# A nanobody against a Desulfovibrionaceae cupin protein

The surface that the nanobody covered was a patch of beta strands and adjoining loops on a cupin domain-containing protein from Desulfovibrionaceae. It mixed acidic and basic side chains with glutamines, small nonpolar residues and a tryptophan.

Target sequence: MAGQQDQSPHYAIAGRQSIVETPDVRVTLMTLAPGEATPWHSHSAITDTAFRLDGEVEVQAREPEEAIRLLPGEPCRMEPGRAHRVVNAGQTHCRFLLVQGVGPYDFLKV

Starting nanobody sequence: DVQLQESGGGLVQAGGSLRLSCAASGSTLDDGDVGWWRQAPGKEREFVARIIFVKLVFLADSVKGRFTISIDSAENTLALQMNRLKPEDTAVYYCFALLDRTYWGQGTQVTVSS

Structure prediction before any mutation:
Amino acid sequence: MAGQQDQSPHYAIAGRQSIVETPDVRVTLMTLAPGEATPWHSHSAITDTAFRLDGEVEVQAREPEEAIRLLPGEPCRMEPGRAHRVVNAGQTHCRFLLVQGVGPYDFLKV
Amino acid sequence: DVQLQESGGGLVQAGGSLRLSCAASGSTLDDGDVGWWRQAPGKEREFVARIIFVKLVFLADSVKGRFTISIDSAENTLALQMNRLKPEDTAVYYCFALLDRTYWGQGTQVTVSS
Repeated sequence: MAGQQDQSPHYAIAGRQSIVETPDVRVTLMTLAPGEATPWHSHSAITDTAFRLDGEVEVQAREPEEAIRLLPGEPCRMEPGRAHRVVNAGQTHCRFLLVQGVGPYDFLKV
Repeated sequence: DVQLQESGGGLVQAGGSLRLSCAASGSTLDDGDVGWWRQAPGKEREFVARIIFVKLVFLADSVKGRFTISIDSAENTLALQMNRLKPEDTAVYYCFALLDRTYWGQGTQVTVSS
């Protein structure tokens, strides 16, 4: 049964390119078209660290509620358990590098 | 399915006011990133205002102090109160809601005569 919530995100976005994938660490180049976002989600064990590459990238989070516009070269970290999503805040495609680790990966839609 | 319907546009003299509304069906706006963009003829669509979590408000610099955005949770409507309107505010105004994905309304024309 391929219904593992902590695997294979089923949401559609303009692009996902796997750079590194090991049992403990995933590095993905993410591309969002205007109007796209990841689902709201959390991870039980890993930290999401996002780096903006181009376009306008915003991380929205809960508890506390925040909307963080990413600056080039500065990491944005979401600790395990914290619900968040990444939004294209602009009018062009945006890209960000998503570093996920260290530890077992899951994807808990919230 | 989520649908957004704008209303409240029209012709107004400079210095006047208009209130735009956006009625949402198929989902609640309370959990969304919702707002307004506008597009004048021959120009790119530009951000006007948005509200996230019913409380985090963002306004374009060009409308700060003149426009107010709000959600009426009971009516599930998004409103844009536009005061001290200027000719450069003339545009088609589009409601948007980023929920599971981004939804757009059809647009409502605002024309500010000098």

Numbering ran sequentially along each chain, without an antibody numbering scheme. The structures and binding effects described here may be plausible, but all were computed and none was measured.

In the starting model, the binder's CDR2 lay along the target's strand residues: R50 formed a salt bridge with E58, I52 rested on Q60, and F58 on A67. Binder F53 reached target W40, R62 and E65, and binder K55 paired with E65. From CDR1, D33 hydrogen-bonded to target Q60. CDR3 covered target G35, A37, R85 and V87, while framework residues W37 and R45 met target Q91.

Every replacement was made in the binder, and each design was compared with its parent, the best design up to that point.

## Design 1: T102H

T102H had a negative predicted effect. In the parent, this CDR3 threonine lay against target G35 and hydrogen-bonded to its backbone through both main chain and side chain. With histidine, the complex could not be modelled reliably. A short hydroxyl-bearing side chain can approach a glycine backbone closely, and the larger ring probably could not do the same.

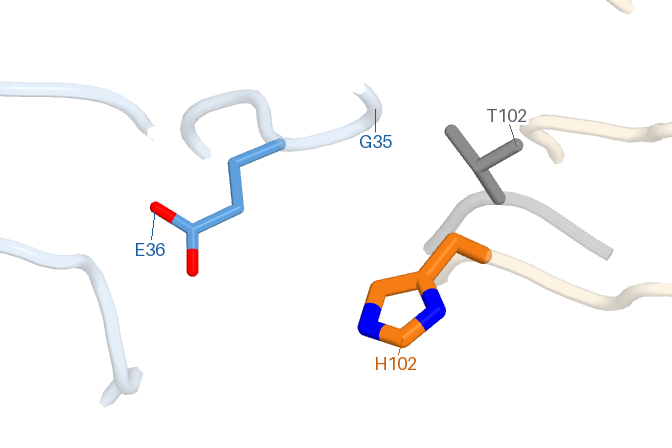
T102H near target G35 and E36, with the old side chain in gray, the new one in orange and target residues in blue. Only one of the repeated predictions is pictured each time, with dashes for its possible hydrogen bonds; the text follows the consensus of the predictions, so the two can differ.

## Design 2: I52Y+L99N

For I52Y+L99N, the predicted effect was negative. Binder I52 had rested on target Q60, and the backbone of L99 had hydrogen-bonded to target R85. No dependable binding arrangement emerged. Tyrosine added bulk and asparagine removed nonpolar surface, but their effects could not be separated.

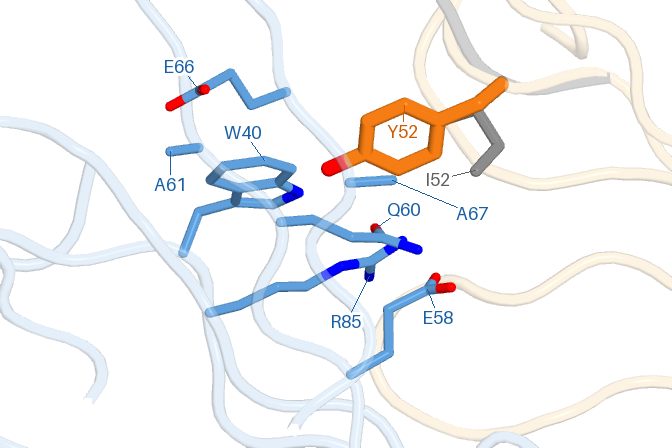
I52Y laid onto the parent's pose, with target residues including E58, Q60, E66 and A67.

## Design 3: I52L

The predicted effect of I52L was positive. Leucine lay against target Q60 just as isoleucine had, so the contacts did not explain the gain. The two are isomers, and moving the branch one carbon away from the backbone may have eased the fit of CDR2 against the strand. This design became the parent.

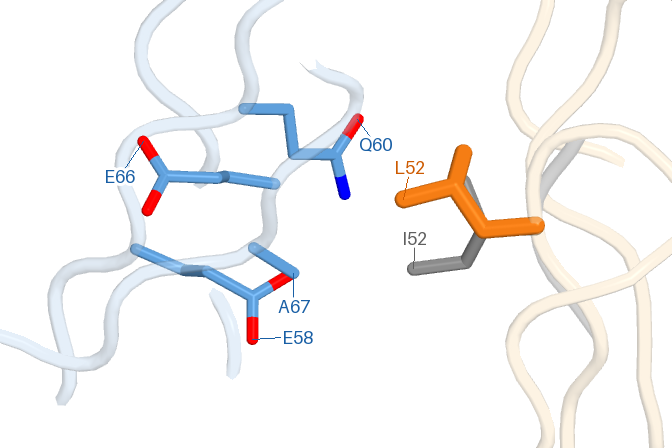
I52L beside target E58, Q60, E66 and A67.

## Design 4: D33G+R50L

D33G+R50L produced a strongly negative predicted effect. The pair removed the side chains behind D33's hydrogen bond to target Q60 and R50's salt bridge with target E58, and the binder's placement became uncertain. It also removed like charges near target E58 and R69, but any relief was apparently outweighed. Neither replacement could be blamed individually.

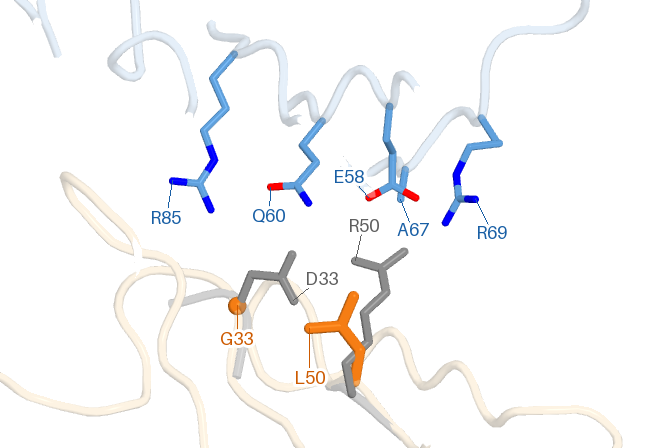
D33G+R50L laid onto the parent's pose, with target E58, Q60, A67, R69 and R85.

## Design 5: L52A+L99W

With L52A+L99W, the predicted effect was strongly negative. The parent's L52 had covered target Q60, and L99 had made a backbone hydrogen bond to target R85, but this design had no trustworthy pose. Alanine may have been too short, tryptophan too bulky, or both.

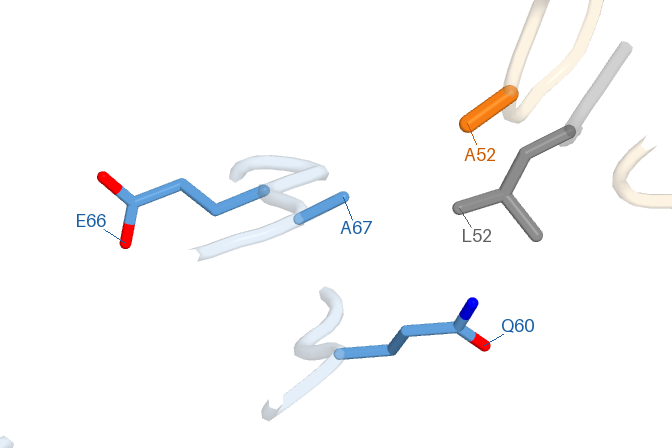
L52A near target Q60, E66 and A67.

## Design 6: L98I

L98I had a large negative predicted effect. This CDR3 leucine had nestled against target A37, R85 and V87, whereas isoleucine gave no convincing complex. Size and hydrophobicity were essentially unchanged, which pointed to shape: a branch next to the backbone may have crowded the loop or shortened the reach toward the target.

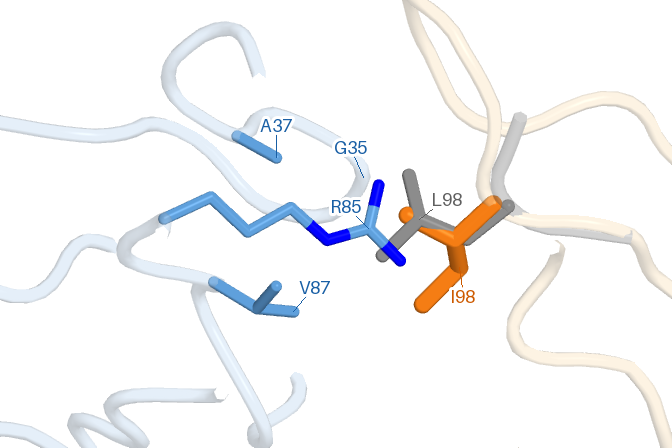
L98I among target G35, A37, R85 and V87.

## Design 7: R50H+T102Y

The predicted effect of R50H+T102Y was strongly negative, and the model no longer placed the binder with confidence. Histidine is shorter than arginine and mostly uncharged, making it a poor substitute in the salt bridge with target E58. Tyrosine put a ring where threonine had bonded to target G35, much as T102H had. Either could have contributed.

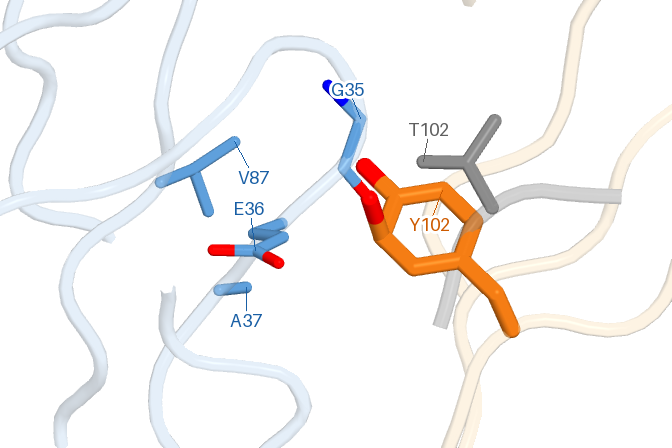
T102Y near target G35, E36, A37 and V87.

## Design 8: F53L

F53L gave a positive predicted effect. In CDR2, phenylalanine had lain against target W40, R62 and E65; leucine kept W40 and E65 but let go of R62. A smaller, more flexible side chain may have settled more comfortably between the tryptophan ring and the glutamate's carbon chain. The design became the parent, carrying I52L+F53L.

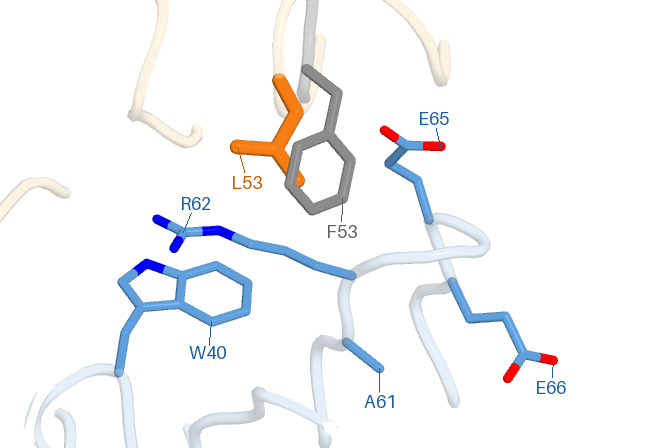
F53L beside target W40, A61, R62, E65 and E66.

## Design 9: D31G+L98V

For D31G+L98V, the predicted effect was strongly negative. Binder position 31 only grazed target W40 before and after. At position 98, valine kept the backbone hydrogen bond to target R85 and the contact with V87, but no longer packed against R85. That loss fitted the L98I result, since valine also branches next to the backbone, although glycine could also have loosened CDR1.

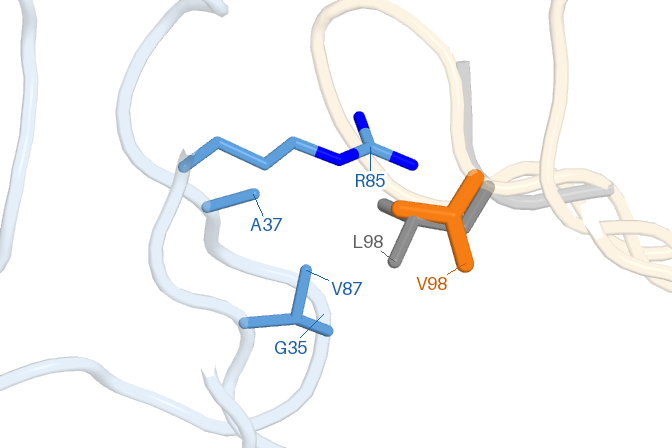
L98V with target G35, A37, R85 and V87.

## Design 10: V54A

The predicted effect of V54A was neutral. Neither valine nor alanine at this CDR2 position made a lasting contact with the target, so trimming the side chain apparently cost little. The parent stayed as it was.

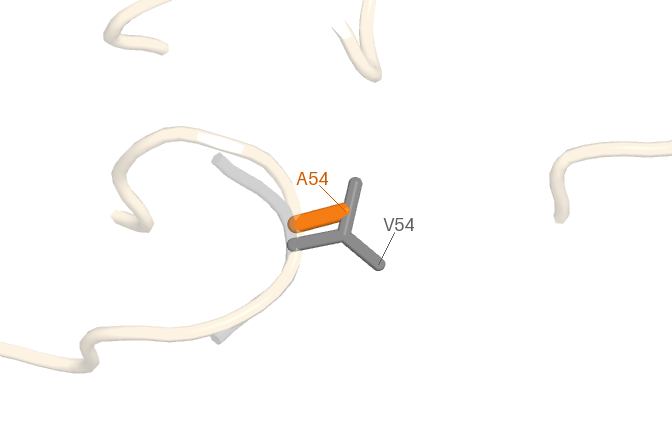
V54A, with no target residue near enough to be drawn.

## Design 11: L99F

L99F had a positive predicted effect. Both residues hydrogen-bonded to target R85 through the backbone, and no new contact accounted for the improvement. The ring may have steadied CDR3, though the earlier design containing tryptophan gave no support for bulk alone. L99F joined I52L+F53L in the parent.

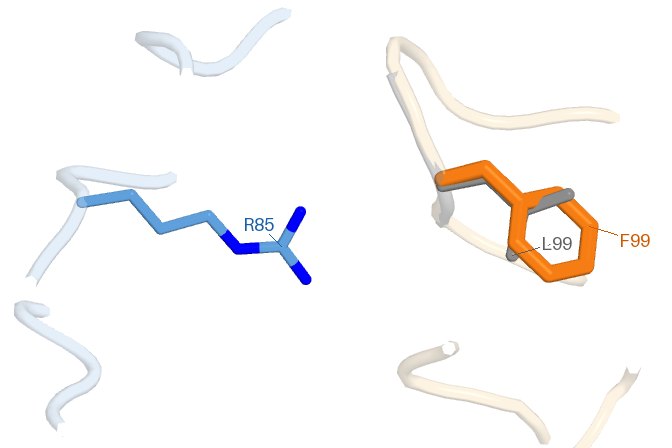
L99F next to target R85.

## Design 12: D33F

From D33F came a large negative predicted effect. The CDR1 aspartate had hydrogen-bonded to target Q60 while sitting near the like-charged E58. Phenylalanine removed that charge, yet left the binding pose unresolved. Its bulky ring could not replace the hydrogen bond and probably suited these polar surroundings poorly.

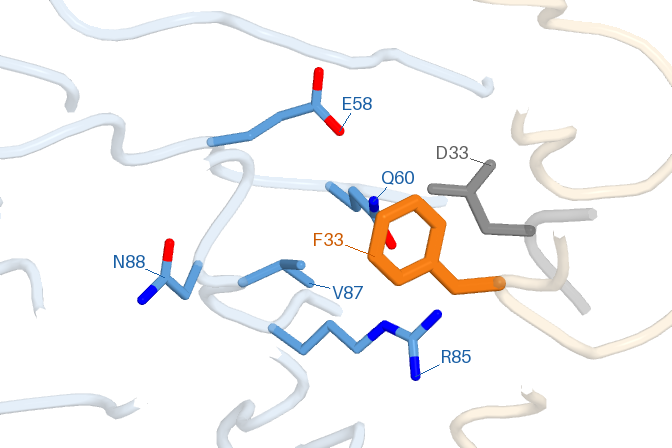
D33F near target E58, Q60, R85, V87 and N88.

## Design 13: R101H

The predicted effect of R101H was negative. Both side chains at this CDR3 position merely brushed target G35, and binder L98 even gained contact with target A37. The contacts left the decline unexplained; a change in loop shape or charge was possible.

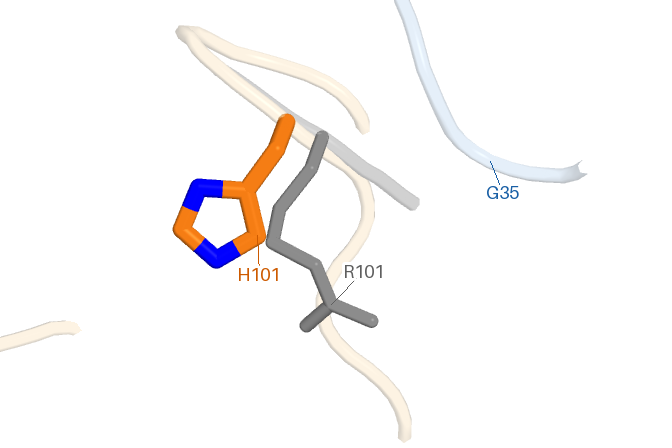
R101H near target G35.

## Design 14: V54A+F58A

Together, V54A+F58A had a positive predicted effect. Position 54 remained out of contact, and position 58 gave up its packing on target A67. Elsewhere, binder L98 gained contact with target A37, and binder R50 was no longer close to the like-charged target R69.

Because V54A alone had been neutral in an earlier parent, F58A was the likelier cause, though it was never tested alone. Removing the ring may have let the binder settle differently. Both replacements were carried forward into the parent.

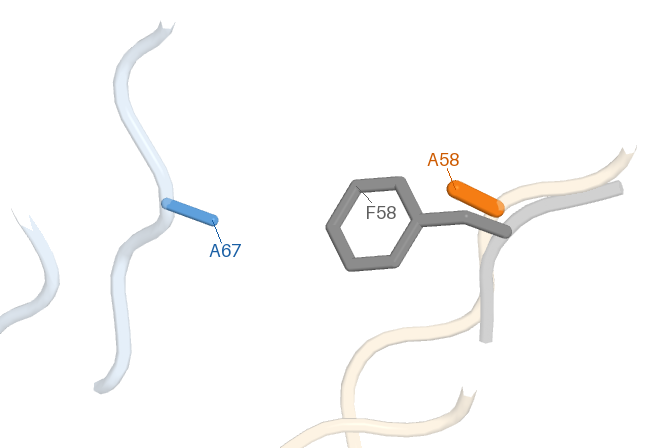
F58A near target A67.

## Design 15: L53I+L98V

L53I+L98V was strongly negative in its predicted effect. The parent's L53 had rested on target W40 and E65, and L98 on target A37, R85 and V87; the new design found no reliable pose. Both replacements moved a branch next to the backbone. Given the earlier results at position 98, valine might have been enough, so the role of L53I stayed uncertain.

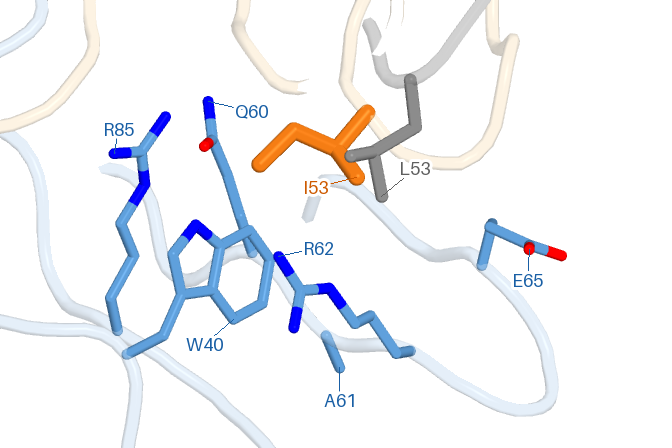
L53I laid onto the parent's pose, with target residues including W40, R62 and E65.

## Design 16: G32N

For G32N, the predicted effect was negative. The CDR1 glycine had made no persistent target contact, whereas asparagine lightly touched target W40 and R85. Binder D33 also gained packing on target Q60, and L52 on target A67. These additions did not explain the decline, but glycine may have allowed a loop shape that asparagine strained.

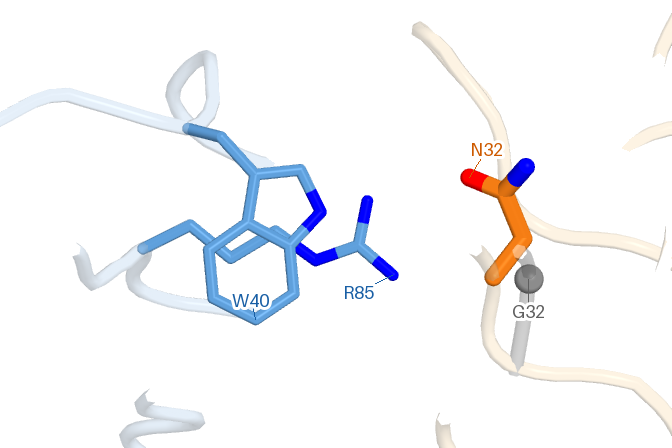
G32N near target W40 and R85.

## Design 17: D100I

D100I brought a strongly negative predicted effect. Aspartate and isoleucine each only skimmed target A37, so the contacts offered no explanation. Aspartate often stabilizes turns, and a branched nonpolar residue may have disturbed the CDR3 loop that presented L98 and T102.

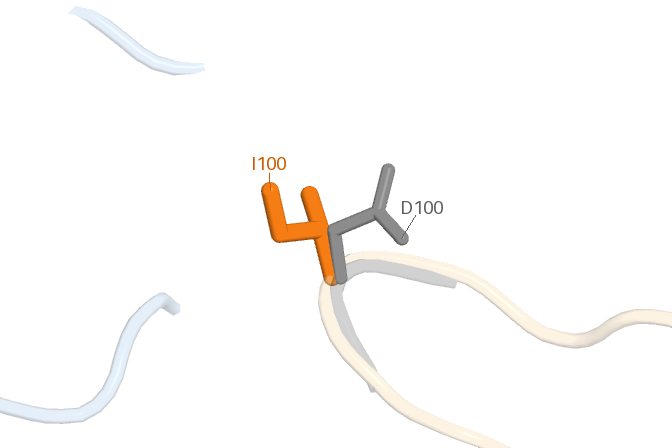
D100I, with no target residue within drawing range.

## Design 18: D33L+L53Y

The predicted effect of D33L+L53Y was strongly negative, with no credible pose to inspect. Leucine could not supply D33's hydrogen bond to target Q60, while tyrosine returned a ring to the spot beside target W40 and E65. Both changes ran against earlier results, but their shares were unknown.

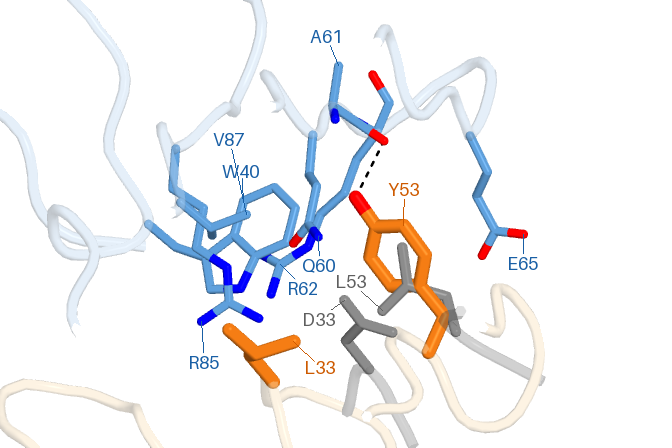
D33L+L53Y near target residues including W40, Q60, E65 and R85.

## The best design

Design 14 was the best overall, carrying I52L+F53L+V54A+F58A+L99F. Its predicted effect relative to the start was strongly positive, and its interface was modelled with confidence.

Final nanobody sequence: DVQLQESGGGLVQAGGSLRLSCAASGSTLDDGDVGWWRQAPGKEREFVARILLAKLVALADSVKGRFTISIDSAENTLALQMNRLKPEDTAVYYCFALFDRTYWGQGTQVTVSS

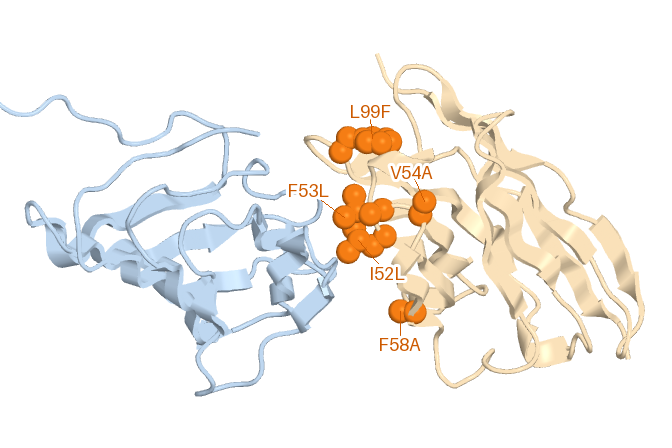
The whole final complex, with the target in pale blue, the binder in pale orange and side chains that differ from the start as orange spheres.

## What this target wanted from a binder

The predictions favored well-shaped nonpolar side chains among specific polar contacts. Leucine suited binder position 52 against target Q60, position 53 against W40 and E65, and position 98 against A37, R85 and V87. Phenylalanine was preferred to leucine at 99, whose backbone bonded to target R85. Alanine served at 54 and 58, so target A67 did not seem to need an aromatic partner.

The favored polar residues were binder D33 for target Q60 and the small, hydroxyl-bearing T102 for the backbone of target G35. R50's salt bridge with target E58 also looked worth keeping, although R50 was only replaced in pairs. The final model also had binder K55 paired with target E65, L56 against target E65 and E66, and framework W37 and R45 at target Q91, none of them tested by replacement.

The predictions argued against branching next to the backbone at 98, rings at 102 and nonpolar residues at 33. They also favored keeping G32, D100 and R101, whose replacements lowered predicted binding even though these residues had little or no contact with the target.